# Side-chain replacements in a minibinder against a Cellvibrionales sulfurase

An arginine on a strand of the target, a sulfurase from Cellvibrionales, meets an aspartate and an asparagine from an 89-residue helical minibinder. All structures and outcomes described here are computed, and none has been measured.

Target sequence: MERVMSKVLEIYIAESGASNPKKIEVAELVSGRGVIGDRYFNETGTFSEKLAGLPDKELTLIESEEIDIFNKKFNFNFSYGDFRRNIVTTGVKLNDLEGKEFMLGSVRLLGVRLCEPCAHLANLLVPEIMPSLVHKTGLRAQIITSGSVSVGNNITA

Starting binder: GEEVERRWEKRRKAAERFFERQPEFEEYLKEKGKTEFEMENIFFDLLVGIEEGEASFAVAHPELYKLYKENKEEVKKVIEEIIEEVMSE

Here is the predicted structure of the unmutated complex.
Amino acid sequence: MERVMSKVLEIYIAESGASNPKKIEVAELVSGRGVIGDRYFNETGTFSEKLAGLPDKELTLIESEEIDIFNKKFNFNFSYGDFRRNIVTTGVKLNDLEGKEFMLGSVRLLGVRLCEPCAHLANLLVPEIMPSLVHKTGLRAQIITSGSVSVGNNITA
Amino acid sequence: GEEVERRWEKRRKAAERFFERQPEFEEYLKEKGKTEFEMENIFFDLLVGIEEGEASFAVAHPELYKLYKENKEEVKKVIEEIIEEVMSE
Repeated sequence: MERVMSKVLEIYIAESGASNPKKIEVAELVSGRGVIGDRYFNETGTFSEKLAGLPDKELTLIESEEIDIFNKKFNFNFSYGDFRRNIVTTGVKLNDLEGKEFMLGSVRLLGVRLCEPCAHLANLLVPEIMPSLVHKTGLRAQIITSGSVSVGNNITA
Repeated sequence: GEEVERRWEKRRKAAERFFERQPEFEEYLKEKGKTEFEMENIFFDLLVGIEEGEASFAVAHPELYKLYKENKEEVKKVIEEIIEEVMSE
């Protein structure tokens, strides 16, 4: 048995790069676009016009375990939403999904590229993010099939 | 669909042309055992860094960042040319 207990733990969106993340129970994922209500859905994020046509902004995921480790190491108590990814996961090694298809419930995704910590996030939170969370702040994914994803959905590969 | 596949092709072409024109980057990454897909992703980490701030790339890829800094203006020029080529196709 290779399947571990892997689930969508929390879901977040933010209307803009500066707005506080909003916790939601159900997200509507749209292939080619992203999450309805999220800052990248209408391509209004921080990317320049030169980058707008590239498939790198649809969805982001992060492991709750990496956030827990970071909080414990530095004695912080950041919420999972503070890291500004859409899908907070438990029980899955997201870095292993780079270049691979996987499911959130019935929605099929392709893991595209690791999320790295950025100066904007470090300025919002703490500078320790930059050196401490290299290769640990998540995965960018392309939405292959449109559909709804709910907190508690299984993640299968 | 077809729009998403077209975007993937442009992404692949841009990275491919970058490594053809910047062989030191390609040589380093192949020596580190990176797949073509991983190399494409690292190119896009650099491209995003140039547009939005280089700190992420610097911490994620310190040796490549050193190589980039040594040839910064040339690397930026090559990337601009590639993006113009790919987006016009």

That arginine, target R113, faces binder helix 3. Helix 1 lies against target P55, helix 4 reaches target P117 and V134, and helix 5 touches target K50. Each variant makes one replacement in the template, the best design so far.

## N41L

Binder N41, in helix 3, hydrogen-bonds to target E98 and the V112 backbone and rests against R113. With leucine here, the variant is predicted to bind far more weakly, and the template stands. No reliable pose emerges, plausibly because leucine matches the amide's size but cannot form its hydrogen bonds.

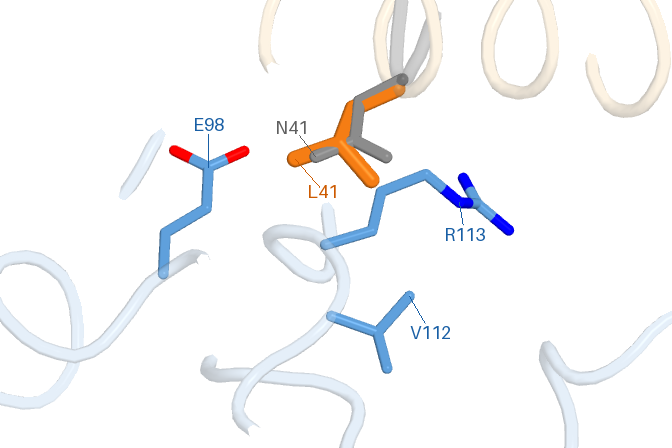
N41L is laid onto the earlier pose, with the old side chain gray, the new one orange, and target E98, V112 and R113 blue. Here and below, any dashes link polar atoms that lie close in one sampled model; a bond that most other predictions lack is treated as absent in the text.

## V48D

Binder V48, in helix 3, only grazes target R113. The aspartate variant is predicted to bind more tightly and becomes the template. D48 forms salt bridges with target K57, R113 and R140 and a hydrogen bond to S48. The gain likely comes from giving this basic cluster a carboxylate partner.

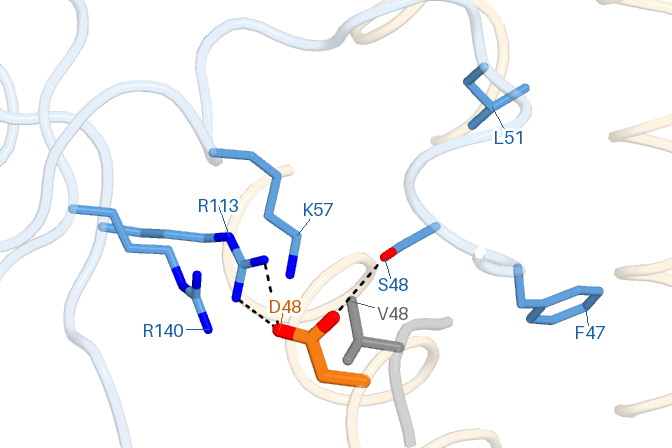
V48D is shown with target S48, K57, R113 and R140.

## S56L

In helix 4, binder S56 hydrogen-bonds to the backbone of target P117 and touches C118. Leucine makes predicted binding much weaker, so serine stays. The complex cannot be modelled with confidence; the missing hydroxyl, extra bulk against the target loop, or both may be responsible.

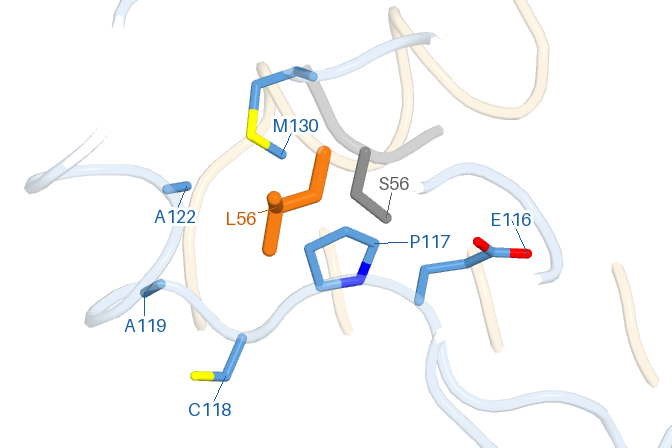
S56L appears beside target P117, C118 and A119.

## E51R

Binder E51, in helix 3, contacts target T46 and F47 and hydrogen-bonds to the latter's backbone. Reversing its charge leaves predicted binding about the same, and the template is unchanged. Arginine merely brushes target F47, suggesting that the glutamate's contacts contribute little.

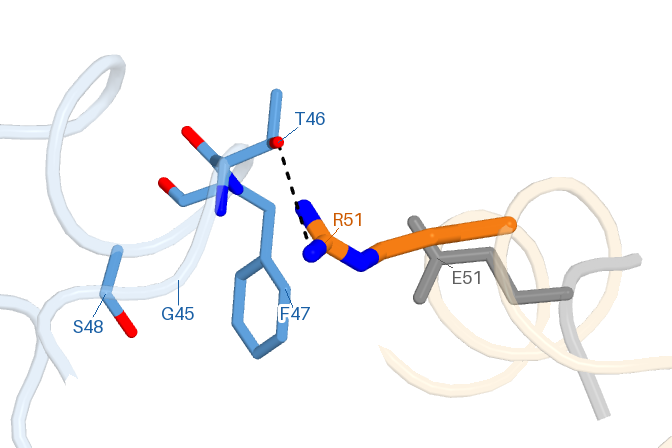
E51R is shown with target T46, F47 and S48.

## D45R

Binder D45, in helix 3, forms a salt bridge with target R113. The arginine variant is predicted to bind far more weakly and is dropped. Its placement is uncertain, but it probably turns attraction to target R113 into repulsion.

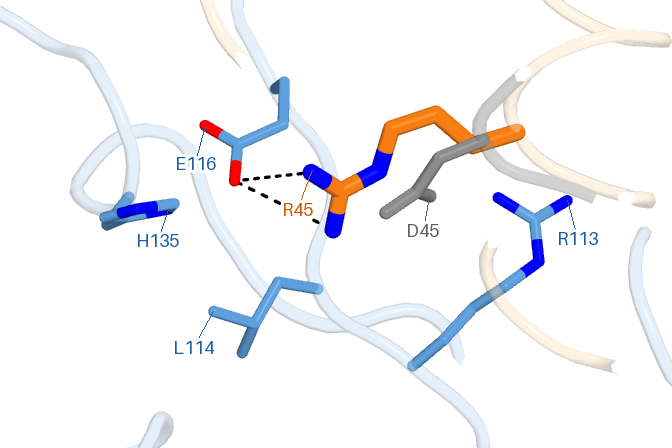
D45R appears with target R113, L114, E116 and H135.

## R11M

Binder R11, in helix 1, lies against target L54 and P55 and forms a salt bridge with D56, although it is near the like-charged R113. With methionine, predicted binding is much weaker, and arginine is retained. No dependable pose results. Losing the salt bridge presumably outweighs any relief of repulsion.

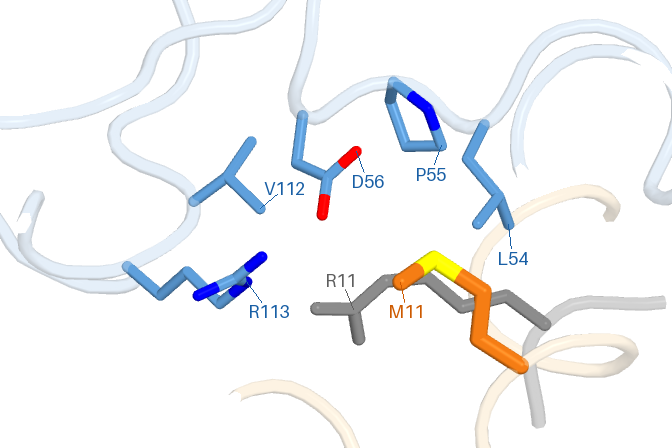
R11M is shown with target L54, P55, D56 and R113.

## A60K

Binder A60, in helix 4, sits against target E116. The lysine variant is predicted to bind more weakly and is not kept. Lysine adds a salt bridge to target E116, but among several shifts elsewhere, binder N41 loses its hydrogen bond to target E98 and binder R11 leaves target L54. Accommodating the longer chain may cost more than the ion pair returns.

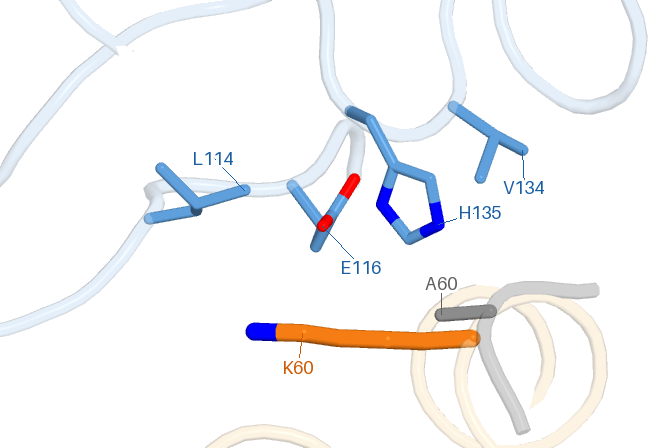
A60K appears with target L114, E116, V134 and H135.

## R7K

In helix 1, binder R7 makes a salt bridge with target E58. Lysine conserves the charge, yet the variant is expected to bind more weakly, so R7 remains. K7 rests on target L54 and P55 without the bridge, suggesting that arginine's reach or broad guanidinium group matters.

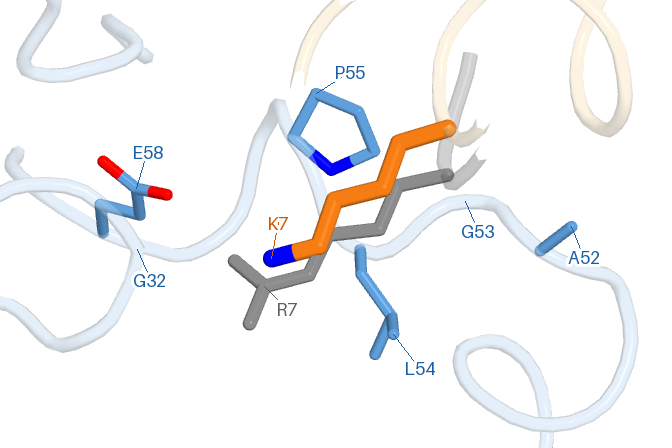
R7K is shown with target G53, L54, P55 and E58.

## E51D

This replacement shortens binder E51, which touches target T46 and F47. The variant is predicted to bind about as tightly as the template and is not adopted. Aspartate keeps the hydrogen bond to the target F47 backbone. Since arginine does equally well without it, the position appears permissive.

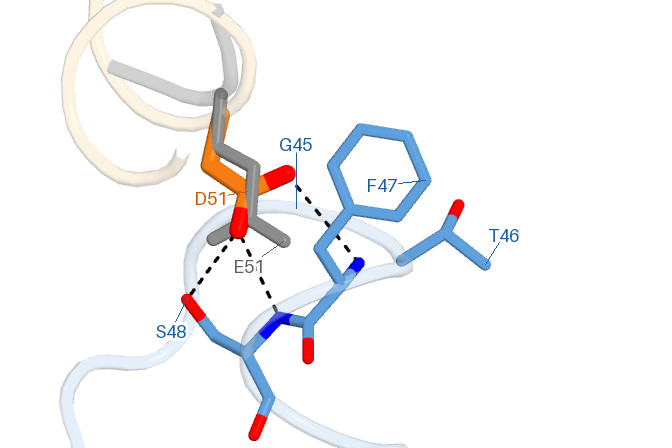
E51D appears beside target T46, F47 and S48.

## D48E

Binder D48 engages target S48, K57, R113 and R140. Lengthening it to glutamate has essentially no effect on predicted binding, and aspartate stays. E48 bridges only to target R113 and R140, while binder E51 picks up a hydrogen bond to target S48. A carboxylate near both arginines seems to be the useful feature.

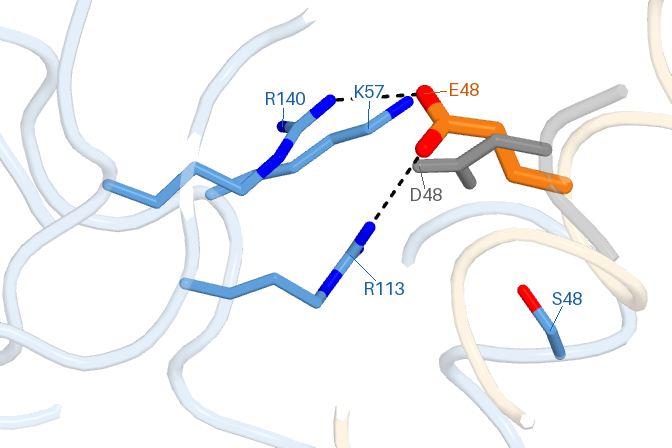
D48E is shown with target S48, K57, R113 and R140.

## R11I

Isoleucine replaces binder R11, the partner of target L54, P55 and D56. This variant is predicted to bind far more weakly and is discarded. It has no trustworthy pose. Like methionine, isoleucine offers nonpolar surface but no charge for target D56, a likely shared cause.

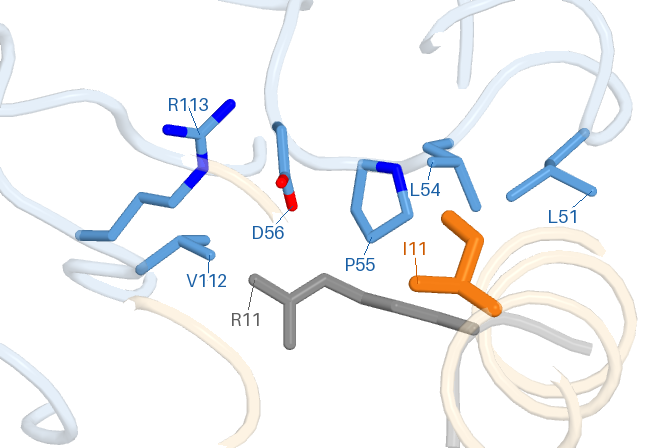
R11I is laid onto the earlier pose beside target L54, P55 and D56.

## W8F

Binder W8, in helix 1, covers target P55, L110, V112 and Q142 and hydrogen-bonds to Q142. Phenylalanine weakens predicted binding, so tryptophan is retained. The smaller ring reaches only target L110 and V112, and binder F44 loses contact with target L54. Both the indole's breadth and its NH donor may contribute.

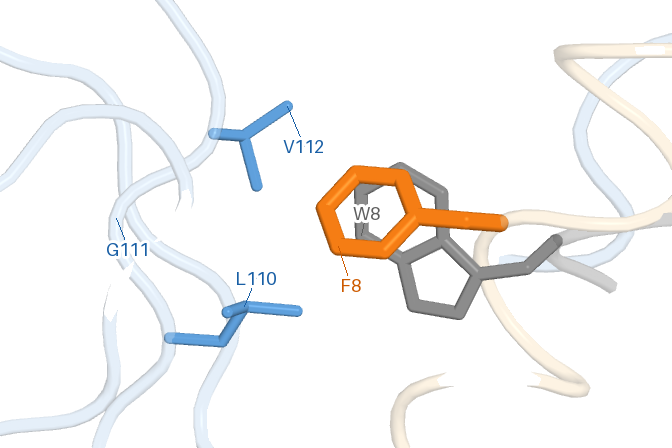
W8F is shown with target L110, G111 and V112, the old binder laid onto the new pose.

## R11Y

Tyrosine puts an aromatic ring where binder R11 meets target L54, P55 and D56. Predicted binding is far weaker, and the template stands. The bound arrangement is unresolved. Flexible, branched and aromatic neutral residues all fare alike, which points to the charge pair with target D56.

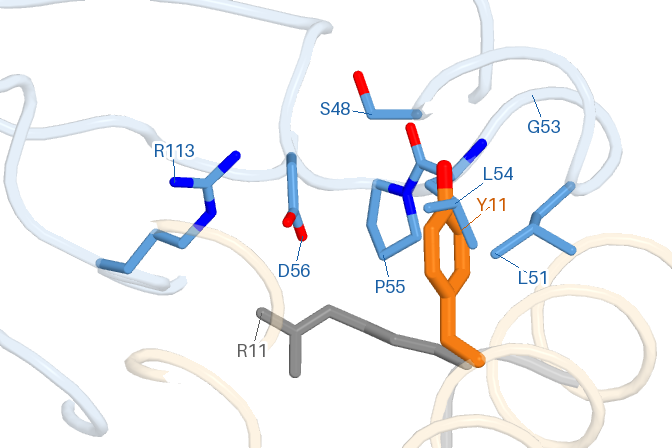
R11Y is laid onto the earlier pose near target L54, P55 and D56.

## A55E

Binder A55, in helix 4, makes marginal contact with target M130. The glutamate variant is predicted to bind about equally well, and alanine stays. E55 only skims target A119 and M130, so the position is probably too peripheral to matter much.

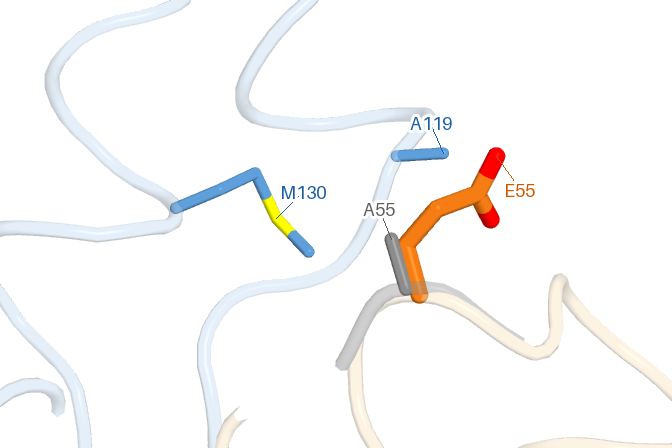
A55E appears with target A119 and M130.

## I83Q

In helix 5 of the template, I83 contacts target F47 and L51. With glutamine, the variant is predicted to bind more tightly, and the replacement is carried forward. Q83 lies against target K50 and L51, while binder K10 and M87 lose contact with target A52 and K50, respectively. A polar amide may suit the neighboring lysine, but the contacts do not clearly explain the gain.

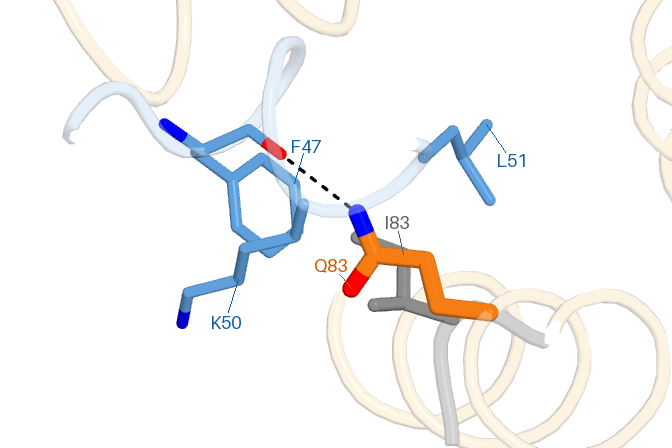
I83Q is shown with target F47, K50 and L51.

## F44M

Binder F44, in helix 3, nestles against target L51, L54 and R113. The methionine variant is predicted to bind more weakly and is set aside. M44 keeps target L54 and R113 but misses L51. Binder R7 also loses its bridge to target E58, and binder R11 leaves target P55, so the rigid ring may help seat helix 1.

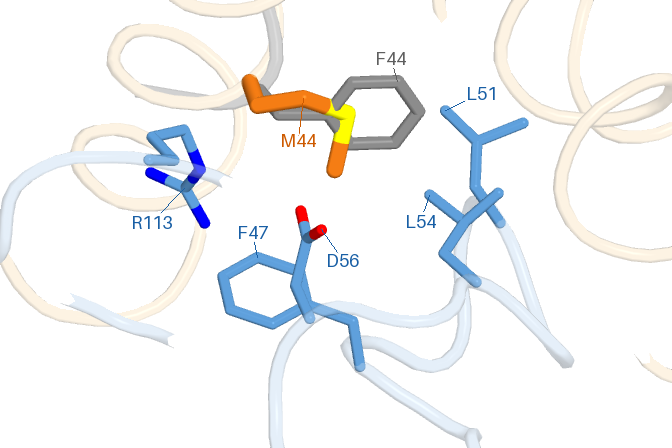
F44M appears with target L51, L54 and R113.

## V59Y

Binder V59, in helix 4, touches target V134. The tyrosine variant is predicted to bind more tightly and becomes the template. Y59 spans target M130, P131 and V134, probably burying more of this nonpolar patch than valine can.

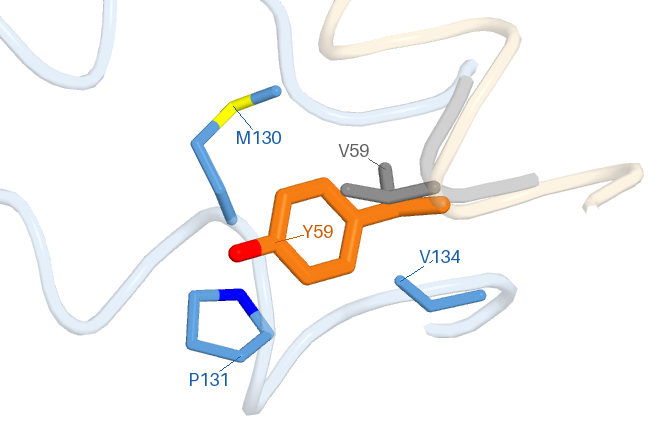
V59Y is shown with target M130, P131 and V134.

## V48D, I83Q and V59Y together

The best design overall carries these three replacements. It is predicted to bind far more tightly than the starting binder, and its interface is modelled with confidence.

Final binder: GEEVERRWEKRRKAAERFFERQPEFEEYLKEKGKTEFEMENIFFDLLDGIEEGEASFAYAHPELYKLYKENKEEVKKVIEEIQEEVMSE

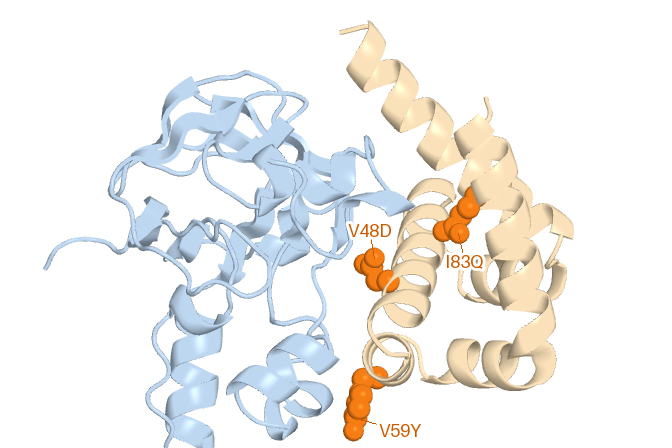
The whole final complex has the target in pale blue and the binder in pale orange, with the V48D, I83Q and V59Y side chains as orange spheres.

## What this target wants from a binder

The predictions favor carboxylates around target R113: binder D45, plus aspartate or glutamate at position 48, which also reaches target R140. Nearby, they favor binder N41 for hydrogen bonds to target E98 and V112, and a phenyl ring at binder position 44 against target L54.

On helix 1, the preferred residues are arginines at 7 and 11, paired with target E58 and D56, and tryptophan at 8. Helix 4 does best with small S56 and A60 and a broad aromatic at 59, and helix 5 with glutamine rather than isoleucine at 83. Binder positions 51 and 55 tolerate the replacements tried.

The predictions argue against a positive charge at binder position 45, neutral side chains at 11, and leucine in place of the hydrogen-bonding residues at 41 and 56. Lysine at 7 or 60, phenylalanine at 8 and methionine at 44 carry smaller but clear predicted costs.